Designing a minibinder against a Verrucomicrobiota peptidase C-terminal domain protein

A phenylalanine on one of the target's strands offers an aromatic surface to the binder's first helix. The target is a peptidase C-terminal archaeal/bacterial domain-containing protein from Verrucomicrobiota, and the binder has 65 residues. All structures here are model-generated, and binding effects are predicted from them, not measured.

Target sequence: MKLRFLCAFSVALTLAGVRAQEADNEVEARRVALELAGAFSNDGFKIRDGHWAGEVKNDSPAVIAVNLYAGNQYWFSVGSNEKDAKFSVTLNDETGQPVPADDYHGEATAAAGFSPTTSGQYFVSISPSDPAAGTFCLVYSYK

Starting binder: SNSNGSDAWDKSKEAFREFLRLLSRFLKQNPEIAEGENVVIELSAKNPEEAIEMLRELIAERAAQ

In silico complex, binder last:
């Protein structure tokens, strides 16, 4: 069991009654994200086990802390259950500074490509722009 | 502001950077929270300044334990 809802900001830990609709939305977001990640697999990327899925509201970003290794190439693929969703995927290092990343944007999808030169903790942020809300799934891959 | 001069969202970028810096420090000081490889943070804050306040309160609560 992972600490996927850490920071005590999460409501999802307490709302069991809403789970069925959230699960359907998360399944669709995951399907979309995996379709995008599958395109990167054609370039030799391996999808890492595990994913994040959740709701992002009111221009508040979702933040996922990841540990990355220097020498690897990564793609962070995000899909949404909302077909018209527009959003960005960005990365920051442990000091909060943005890191350079290759951008991809598609229908209800976005991805960031990054090849760290320093191993350590990084943050992946999903920032909705217009329309603002939806359910998102992050999958990342490496080679 | 215009698209190049920043809007309210762009003015919050420094606060978001500070939030991430504090979050990284918190996670390093509490390694049991990151059991494995990923830590998911779902924000309920309306802006980065509120997220910083919430994180500072969490840090203070754990220091008092």
């Amino acid at each position: 069991m992972k600490l996927r809802f850490l920071c005590a900001f999460s409501v999802a830990l307490t709302l069991a009654g809403v789970r069925a609709q959230e699960a359907d939305n998360e399944v669709e977001a995951r399907r979309v994200a995996l379709e995008l990640a599958g395109a990167f697999s054609n370039d030799g990327f391996k999808i890492r086990d595990g994913h994040w899925a959740g709701e992002v509201k009111n221009d508040s970003p979702a933040v996922i802390a990841v540990n990355l290794y220097a020498g690897n190439q990564y793609w962070f693929s995000v899909g949404s259950n909302e077909k018209d969703a527009k959003f960005s995927v960005t990365l920051n290092d442990e000091t909060g500074q943005p890191v350079p990343a290759d951008d991809y944007h598609g229908e209800a999808t976005a991805a960031a490509g990054f090849s760290p030169t320093t191993s350590g903790q990084y943050f992946v942020s999903i920032s909705p722009s217009d329309p603002a809300a939806g359910t998102f799934c992050l999958v990342y891959s490496y080679k | 502001s215009n698209s190049n001069g920043s809007d309210a969202w762009d003015k919050s970028k420094e606060a978001f950077r500070e939030f991430l810096r504090l979050l990284s420090r918190f996670l390093k000081q509490n390694p049991e929270i990151a059991e494995g490889e990923n830590v998911v943070i779902e924000l309920s804050a309306k802006n980065p300044e509120e997220a910083i306040e919430m994180l500072r309160e969490l840090i203070a609560e754990r220091a008092a334990q």

At the start, binder Leu20, Leu23 and Ser24 gather around that phenylalanine, target Phe123. The binder's short strand and the loop before it form backbone hydrogen bonds with target Val63 and Ala65. Each round edits the current lead, the best binder so far.

Round 1 makes Leu43→Ile in the binder's strand, where leucine rests against target Phe9 and Pro61. Computed binding is about the same, and the edit is not kept. In a shifted pose, isoleucine meets target Ser60 and Val63, while binder Met54 reaches target Leu3. One set of contacts seems to substitute for another.

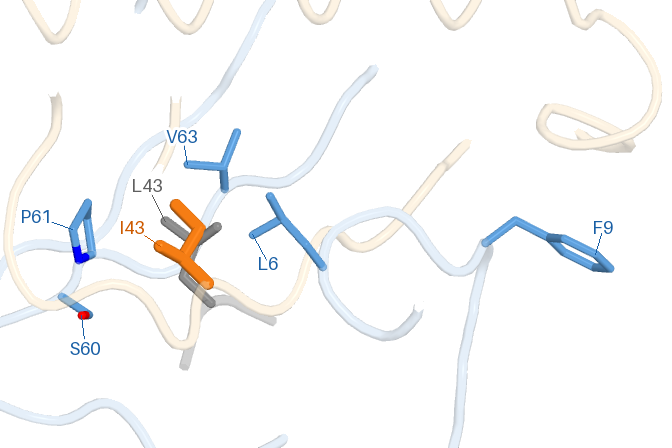
Leu43→Ile near target Phe9, Ser60, Pro61 and Val63, with the old side chain gray, the new one orange and target residues blue. The close-ups each come from a single predicted structure, whose polar contacts are dashed; the text goes by what most predictions agree on, which may be fewer bonds.

Round 2 combines Val39→Phe/Glu42→Asn/Asn47→Glu. Loop residue Val39 pairs its backbone with target Ala65, strand residue Glu42 hydrogen-bonds to target Ser10 and Trp52, and loop residue Asn47 has no lasting partner. The modelled interface improves, and this becomes the current lead. Asn42 bonds to the backbone of target Glu55, Phe39 brushes target Trp52 and Val63 through Ala65, and Glu47 stays free. The binder shifts, gaining a backbone bond from Leu43 to target Pro61. Better strand pairing may explain the gain, though this round cannot separate the edits.

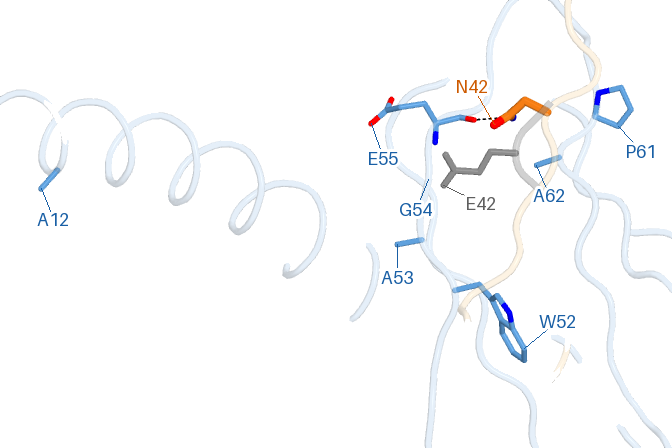
Glu42→Asn with target Trp52, Glu55, Pro61 and Ala62.

Round 3 tries Arg17→Thr/Leu20→Trp/Asn38→His. On the first helix, Arg17 lies against target Gly96 and Gln97, and Leu20 against target Asn92, Gly96 and Phe123. Loop residue Asn38 touches target Trp52. Computed binding goes down sharply, and no reliable pose emerges. Tryptophan may be too bulky for the leucine's place, but the other edits could share the blame.

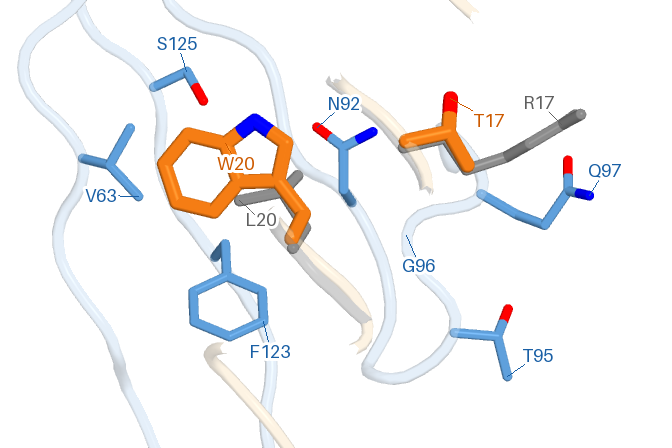
Leu20→Trp/Arg17→Thr laid onto the earlier pose, near target Asn92, Gly96, Gln97 and Phe123.

Round 4 edits the strand with Ile41→Val/Leu43→Ile. Ile41 pairs with the backbone of target Val63, while Leu43 pairs with target Pro61 and packs against both. The edits are predicted to be harmless, but the current lead stays. Val41 keeps its backbone bond, Ile43 bonds to target Ser60 instead, and binder Arg21 leaves target Thr95 as the pose moves. Both replacements suit strands, which may explain the tolerance.

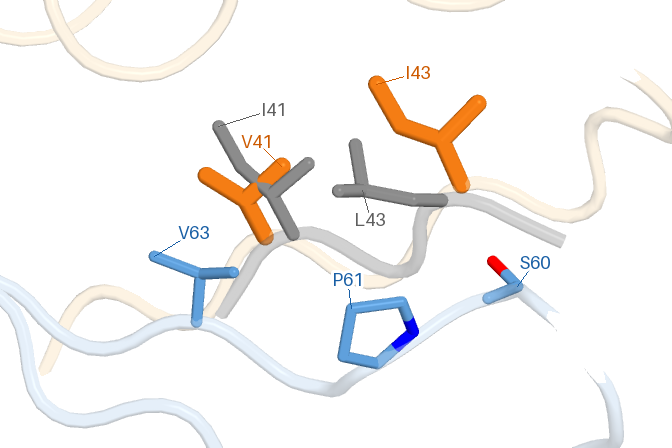
Ile41→Val/Leu43→Ile beside target Ser60, Pro61 and Val63.

Round 5 makes Phe16→Asp/Phe39→Ile. Helix residue Phe16 covers target Val63, and Phe39 lightly contacts the region around target Trp52 and Ile64. The modelled interface deteriorates. The binder shifts, Asp16 finds no stable partner, and Ile39 only grazes the target. A carboxylate is a poor match for valine, although losing either aromatic ring could account for the decline.

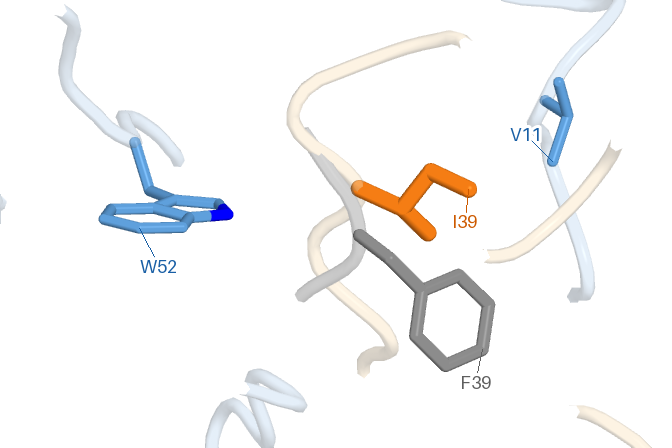
Phe39→Ile near target Val11 and Trp52, with the old binder laid onto the new pose.

Round 6 introduces Arg17→Pro where the first helix meets target Gly96 and Gln97. Computed binding hardly moves, and the edit is not adopted. Proline retains the Gly96 contact in a shifted pose. The arginine's charge and reach therefore appear dispensable, and the model shows no clear penalty for proline's usual strain on a helix.

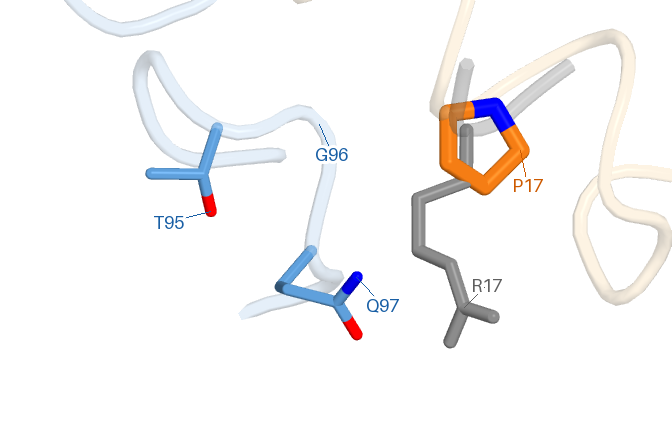
Arg17→Pro against target Thr95, Gly96 and Gln97.

Round 7 tests Leu27→Gln/Asn42→His/Leu43→Phe. Helix residue Leu27 skims target Ala65, Gln121 and Phe123, while Asn42 and Leu43 bond to the target backbone at Glu55 and Pro61. The combination is predicted to impair binding severely, and the binder cannot be placed with confidence. Added polarity on the helix or crowding along the strand could be responsible.

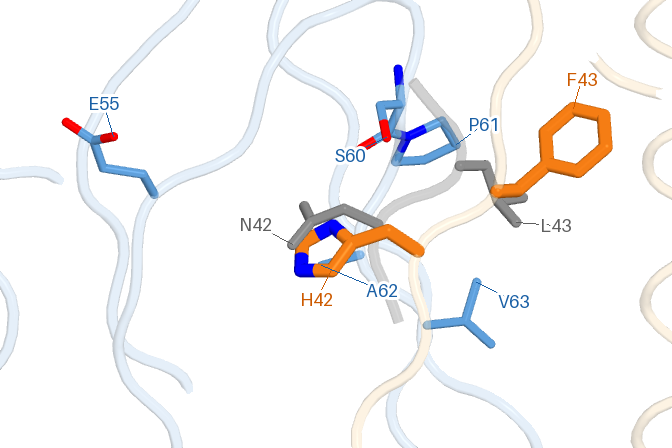
Asn42→His/Leu43→Phe with target Glu55, Pro61, Ala62 and Val63.

Round 8 applies Phe16→Gln/Ser24→Gly to the first helix. Phe16 contacts target Val63, and Ser24 nestles against target Glu94 and Phe123 while hydrogen-bonding to target Gln121. Computed binding goes far down. In the shifted pose, Gln16 has no regular contact, and Gly24 makes only faint ones, without the hydrogen bond. Both positions seem to lose their hold, and glycine may also loosen the helix.

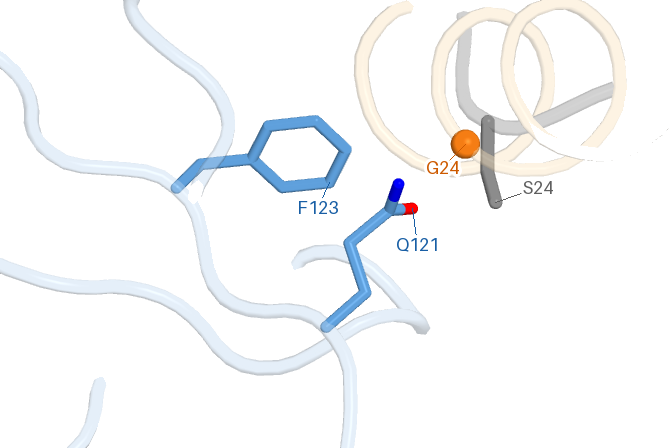
Ser24→Gly near target Gln121 and Phe123, with the old binder laid onto the new pose.

Round 9 makes Leu27→Ser, replacing a side chain at the fringe of target Ala65, Gln121 and Phe123. This is predicted to be harmful. Serine gains a hydrogen bond to Gln121, but the binder moves and its Leu43 loses contact with target Val63. Even light nonpolar cover may be worth more here than a polar bond that must compete with water.

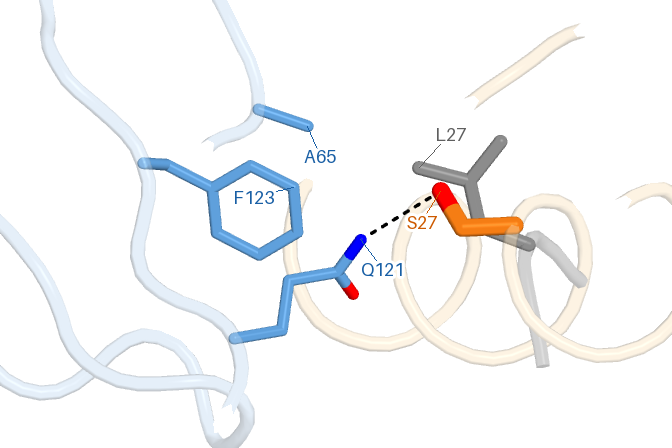
Leu27→Ser beside target Ala65, Gln121 and Phe123.

Round 10 tries Ala34→Val at a binder loop position with no persistent target contact. The edit is predicted to improve binding and joins the current lead. Valine just reaches target Ala65. It may add a little hydrophobic cover, but so slight a contact does not fully explain the gain.

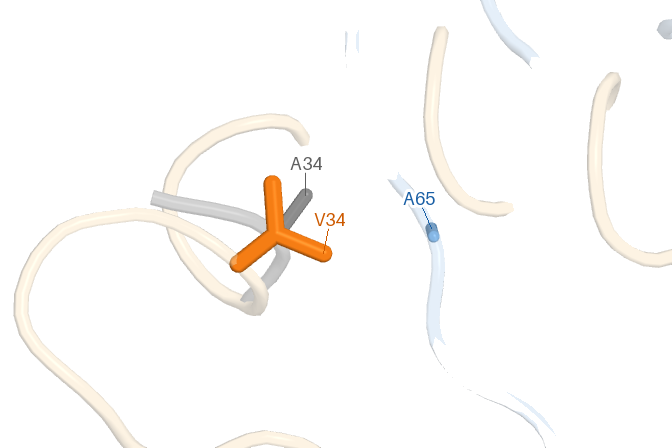
Ala34→Val near target Ala65, with the old binder laid onto the new pose.

Round 11 combines Phe16→His/Ser24→Glu/Ala45→Leu. Phe16 sits on target Val63, Ser24 lies among target Glu94, Gln121 and Phe123, and loop residue Ala45 pairs its backbone with target Asp59. The modelled interface deteriorates badly, leaving no dependable pose. A longer, negative side chain beside target Glu94 is a plausible cause, though its effect is not isolated.

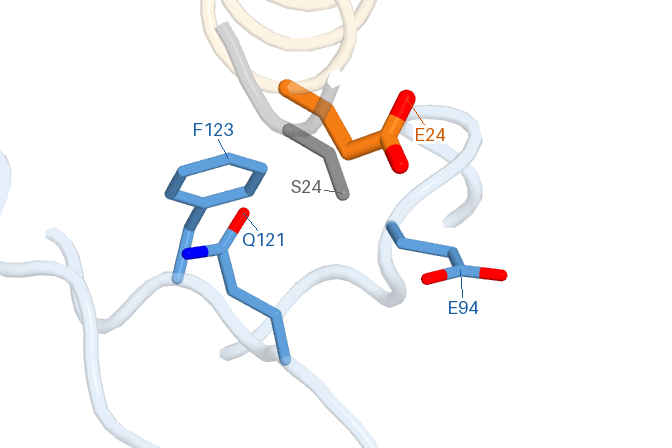
Ser24→Glu with target Glu94, Gln121 and Phe123.

Round 12 makes Asn42→Gln/Ala51→Gly. Asn42 bonds to the backbone of target Glu55, whereas Ala51, in the second helix, makes no consistent contact. Computed binding goes down. The pose shifts, Gln42 leans on target Ala62 without that hydrogen bond, and Gly51 remains unengaged. Glutamine's extra methylene may carry the amide past its partner, though the glycine could also contribute.

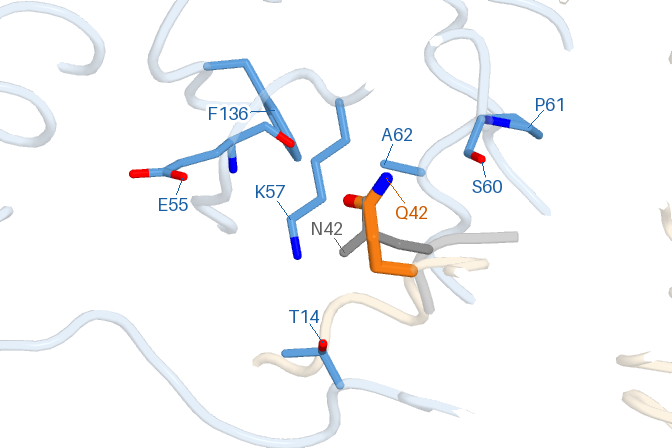
Asn42→Gln near target Glu55, Ser60, Pro61 and Ala62.

Round 13 introduces Lys28→Glu/Ile41→Glu. Helix residue Lys28 forms a salt bridge with target Glu94, and Ile41 pairs with target Val63. The pair is predicted to impair binding. The binder adopts a different pose in which neither glutamate holds on to the target. Repulsion from Glu94 and a charge on the nonpolar strand contact are both reasonable explanations.

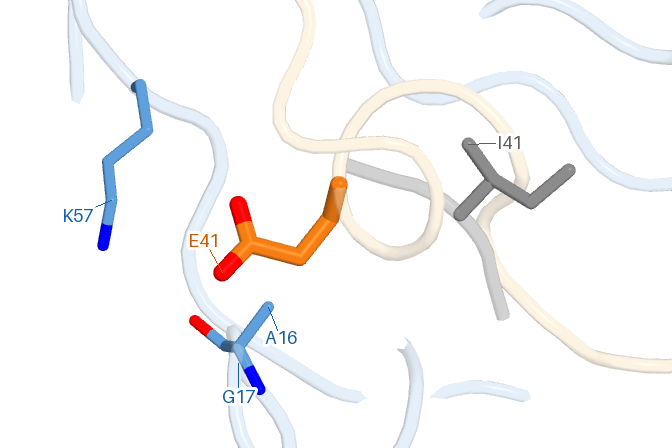
Ile41→Glu near target Ala16, Gly17 and Lys57, with the old binder laid onto the new pose.

Round 14 tests Leu23→Val/Ser24→Val/Met54→Gln. Leu23 and Ser24 both meet target Phe123, with the serine also bonding to target Gln121. Met54, on the second helix, lies against target Ala8 and Phe9. The set is predicted to be very harmful, and no trustworthy pose results. Adjacent branched valines may fit the helix poorly, and valine cannot replace a hydroxyl, but the loss of methionine may matter too.

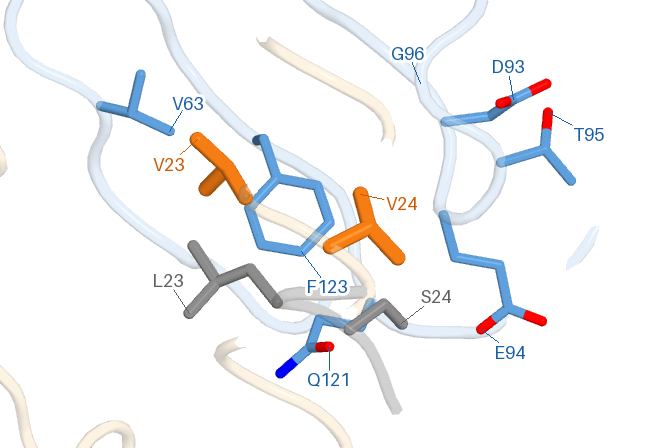
Leu23→Val/Ser24→Val with target Val63, Glu94, Gln121 and Phe123.

Round 15 makes Ser24→Asn alone, at the contact with target Glu94, Gln121 and Phe123. Computed binding goes down steeply. Asparagine keeps all these partners, including the hydrogen bond, yet the pose shifts. Binder Arg21 leaves target Thr95, and binder Ala45 loses its backbone bond to target Asp59. The larger side chain seems to fit only by displacing the binder elsewhere.

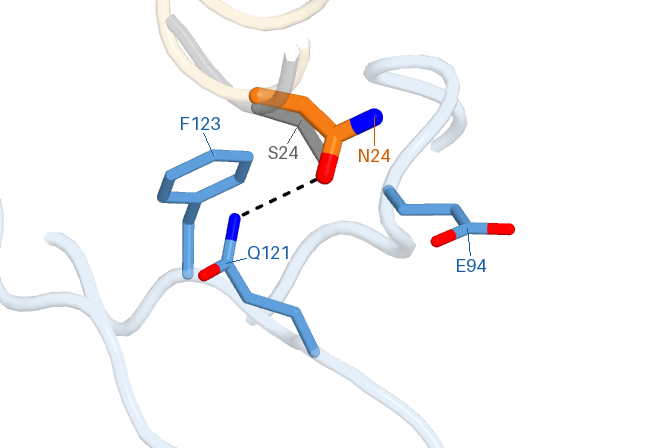
Ser24→Asn among target Glu94, Gln121 and Phe123.

Round 16 restores a starting residue with Phe39→Val, removing a ring in glancing contact with target Leu13, Trp52, Val63 and Ile64. The modelled interface deteriorates greatly. Valine recovers the backbone bond to target Ala65, but the shifted binder loses Val40's contact with target Phe136 and Ala45's bond to target Asp59. Phe39 thus matters in the current lead, perhaps by setting how the strand lies.

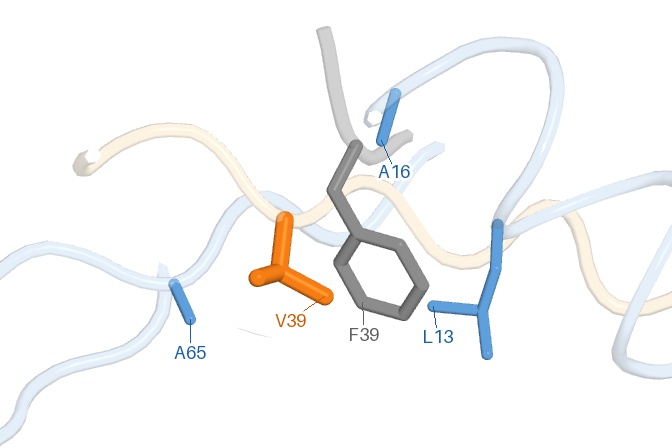
Phe39→Val near target Leu13, Ala16 and Ala65.

Round 17 tries Leu43→Tyr/Ala51→Gly. Leu43 pairs its backbone with target Pro61, and Ala51 has no regular partner. The edits are predicted to be helpful, and both enter the current lead. Tyr43 keeps the bond and also packs against Pro61, while Gly51 stays free. Binder Ile41 regains packing with target Val63, although binder Arg21 loses target Thr95. Aromatic rings often sit well on proline, but tyrosine is not tested alone, and phenylalanine here was part of the unfavorable round 7.

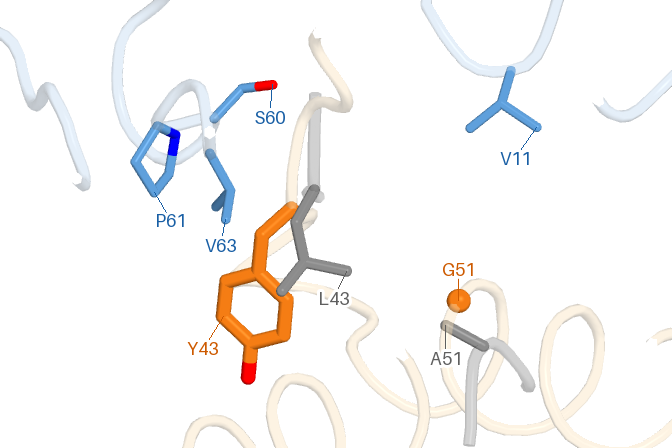
Leu43→Tyr/Ala51→Gly with target Val11, Ser60, Pro61 and Val63.

The best design overall carries Ala34→Val/Val39→Phe/Glu42→Asn/Leu43→Tyr/Asn47→Glu/Ala51→Gly, from rounds 2, 10 and 17. Its computed binding is far above that of the start, and its interface is modelled with confidence.

Final binder: SNSNGSDAWDKSKEAFREFLRLLSRFLKQNPEIVEGENFVINYSAKEPEEGIEMLRELIAERAAQ

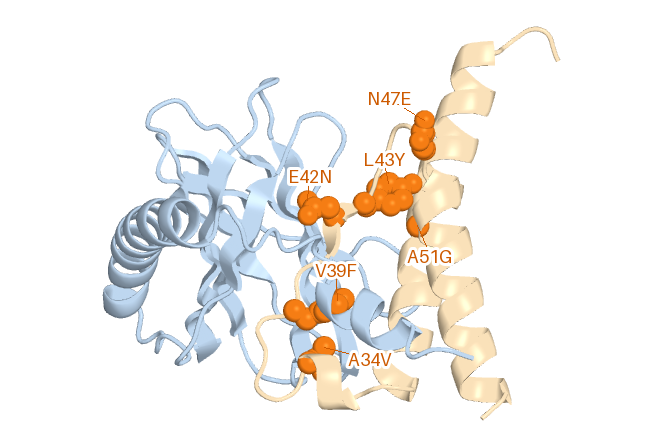
The whole final complex, with the target pale blue, the binder pale orange and side chains that differ from the start as orange spheres.

The predictions favor a helix that presents nonpolar side chains around one small polar residue. Binder Leu20 and Leu23 cover target Phe123, with binder Leu27 at the fringe and binder Phe16 on target Val63. Binder Ser24 bonds to target Gln121, and binder Lys28 supplies a positive charge for target Glu94. Single edits support serine at position 24 and leucine at 27, while the other preferences rest on contacts and combined edits.

Along the strand, the predictions favor backbone bonds from binder positions 41, 43 and 45 to target Val63, Pro61 and Asp59. The preferred binder has valine at 34, phenylalanine at 39, nonpolar residues at 40 and 41, a short amide at 42 reaching the backbone of target Glu55 and Ser60, and tyrosine at 43 in company with glycine at 51. Its second helix adds a salt bridge from Glu57 to target Arg4. The clearest things to avoid are enlarging binder Ser24, shrinking Phe39 and making Leu27 polar. Combined edits also argue against polar residues at 16, extra bulk at 20, and acids at 28 and 41.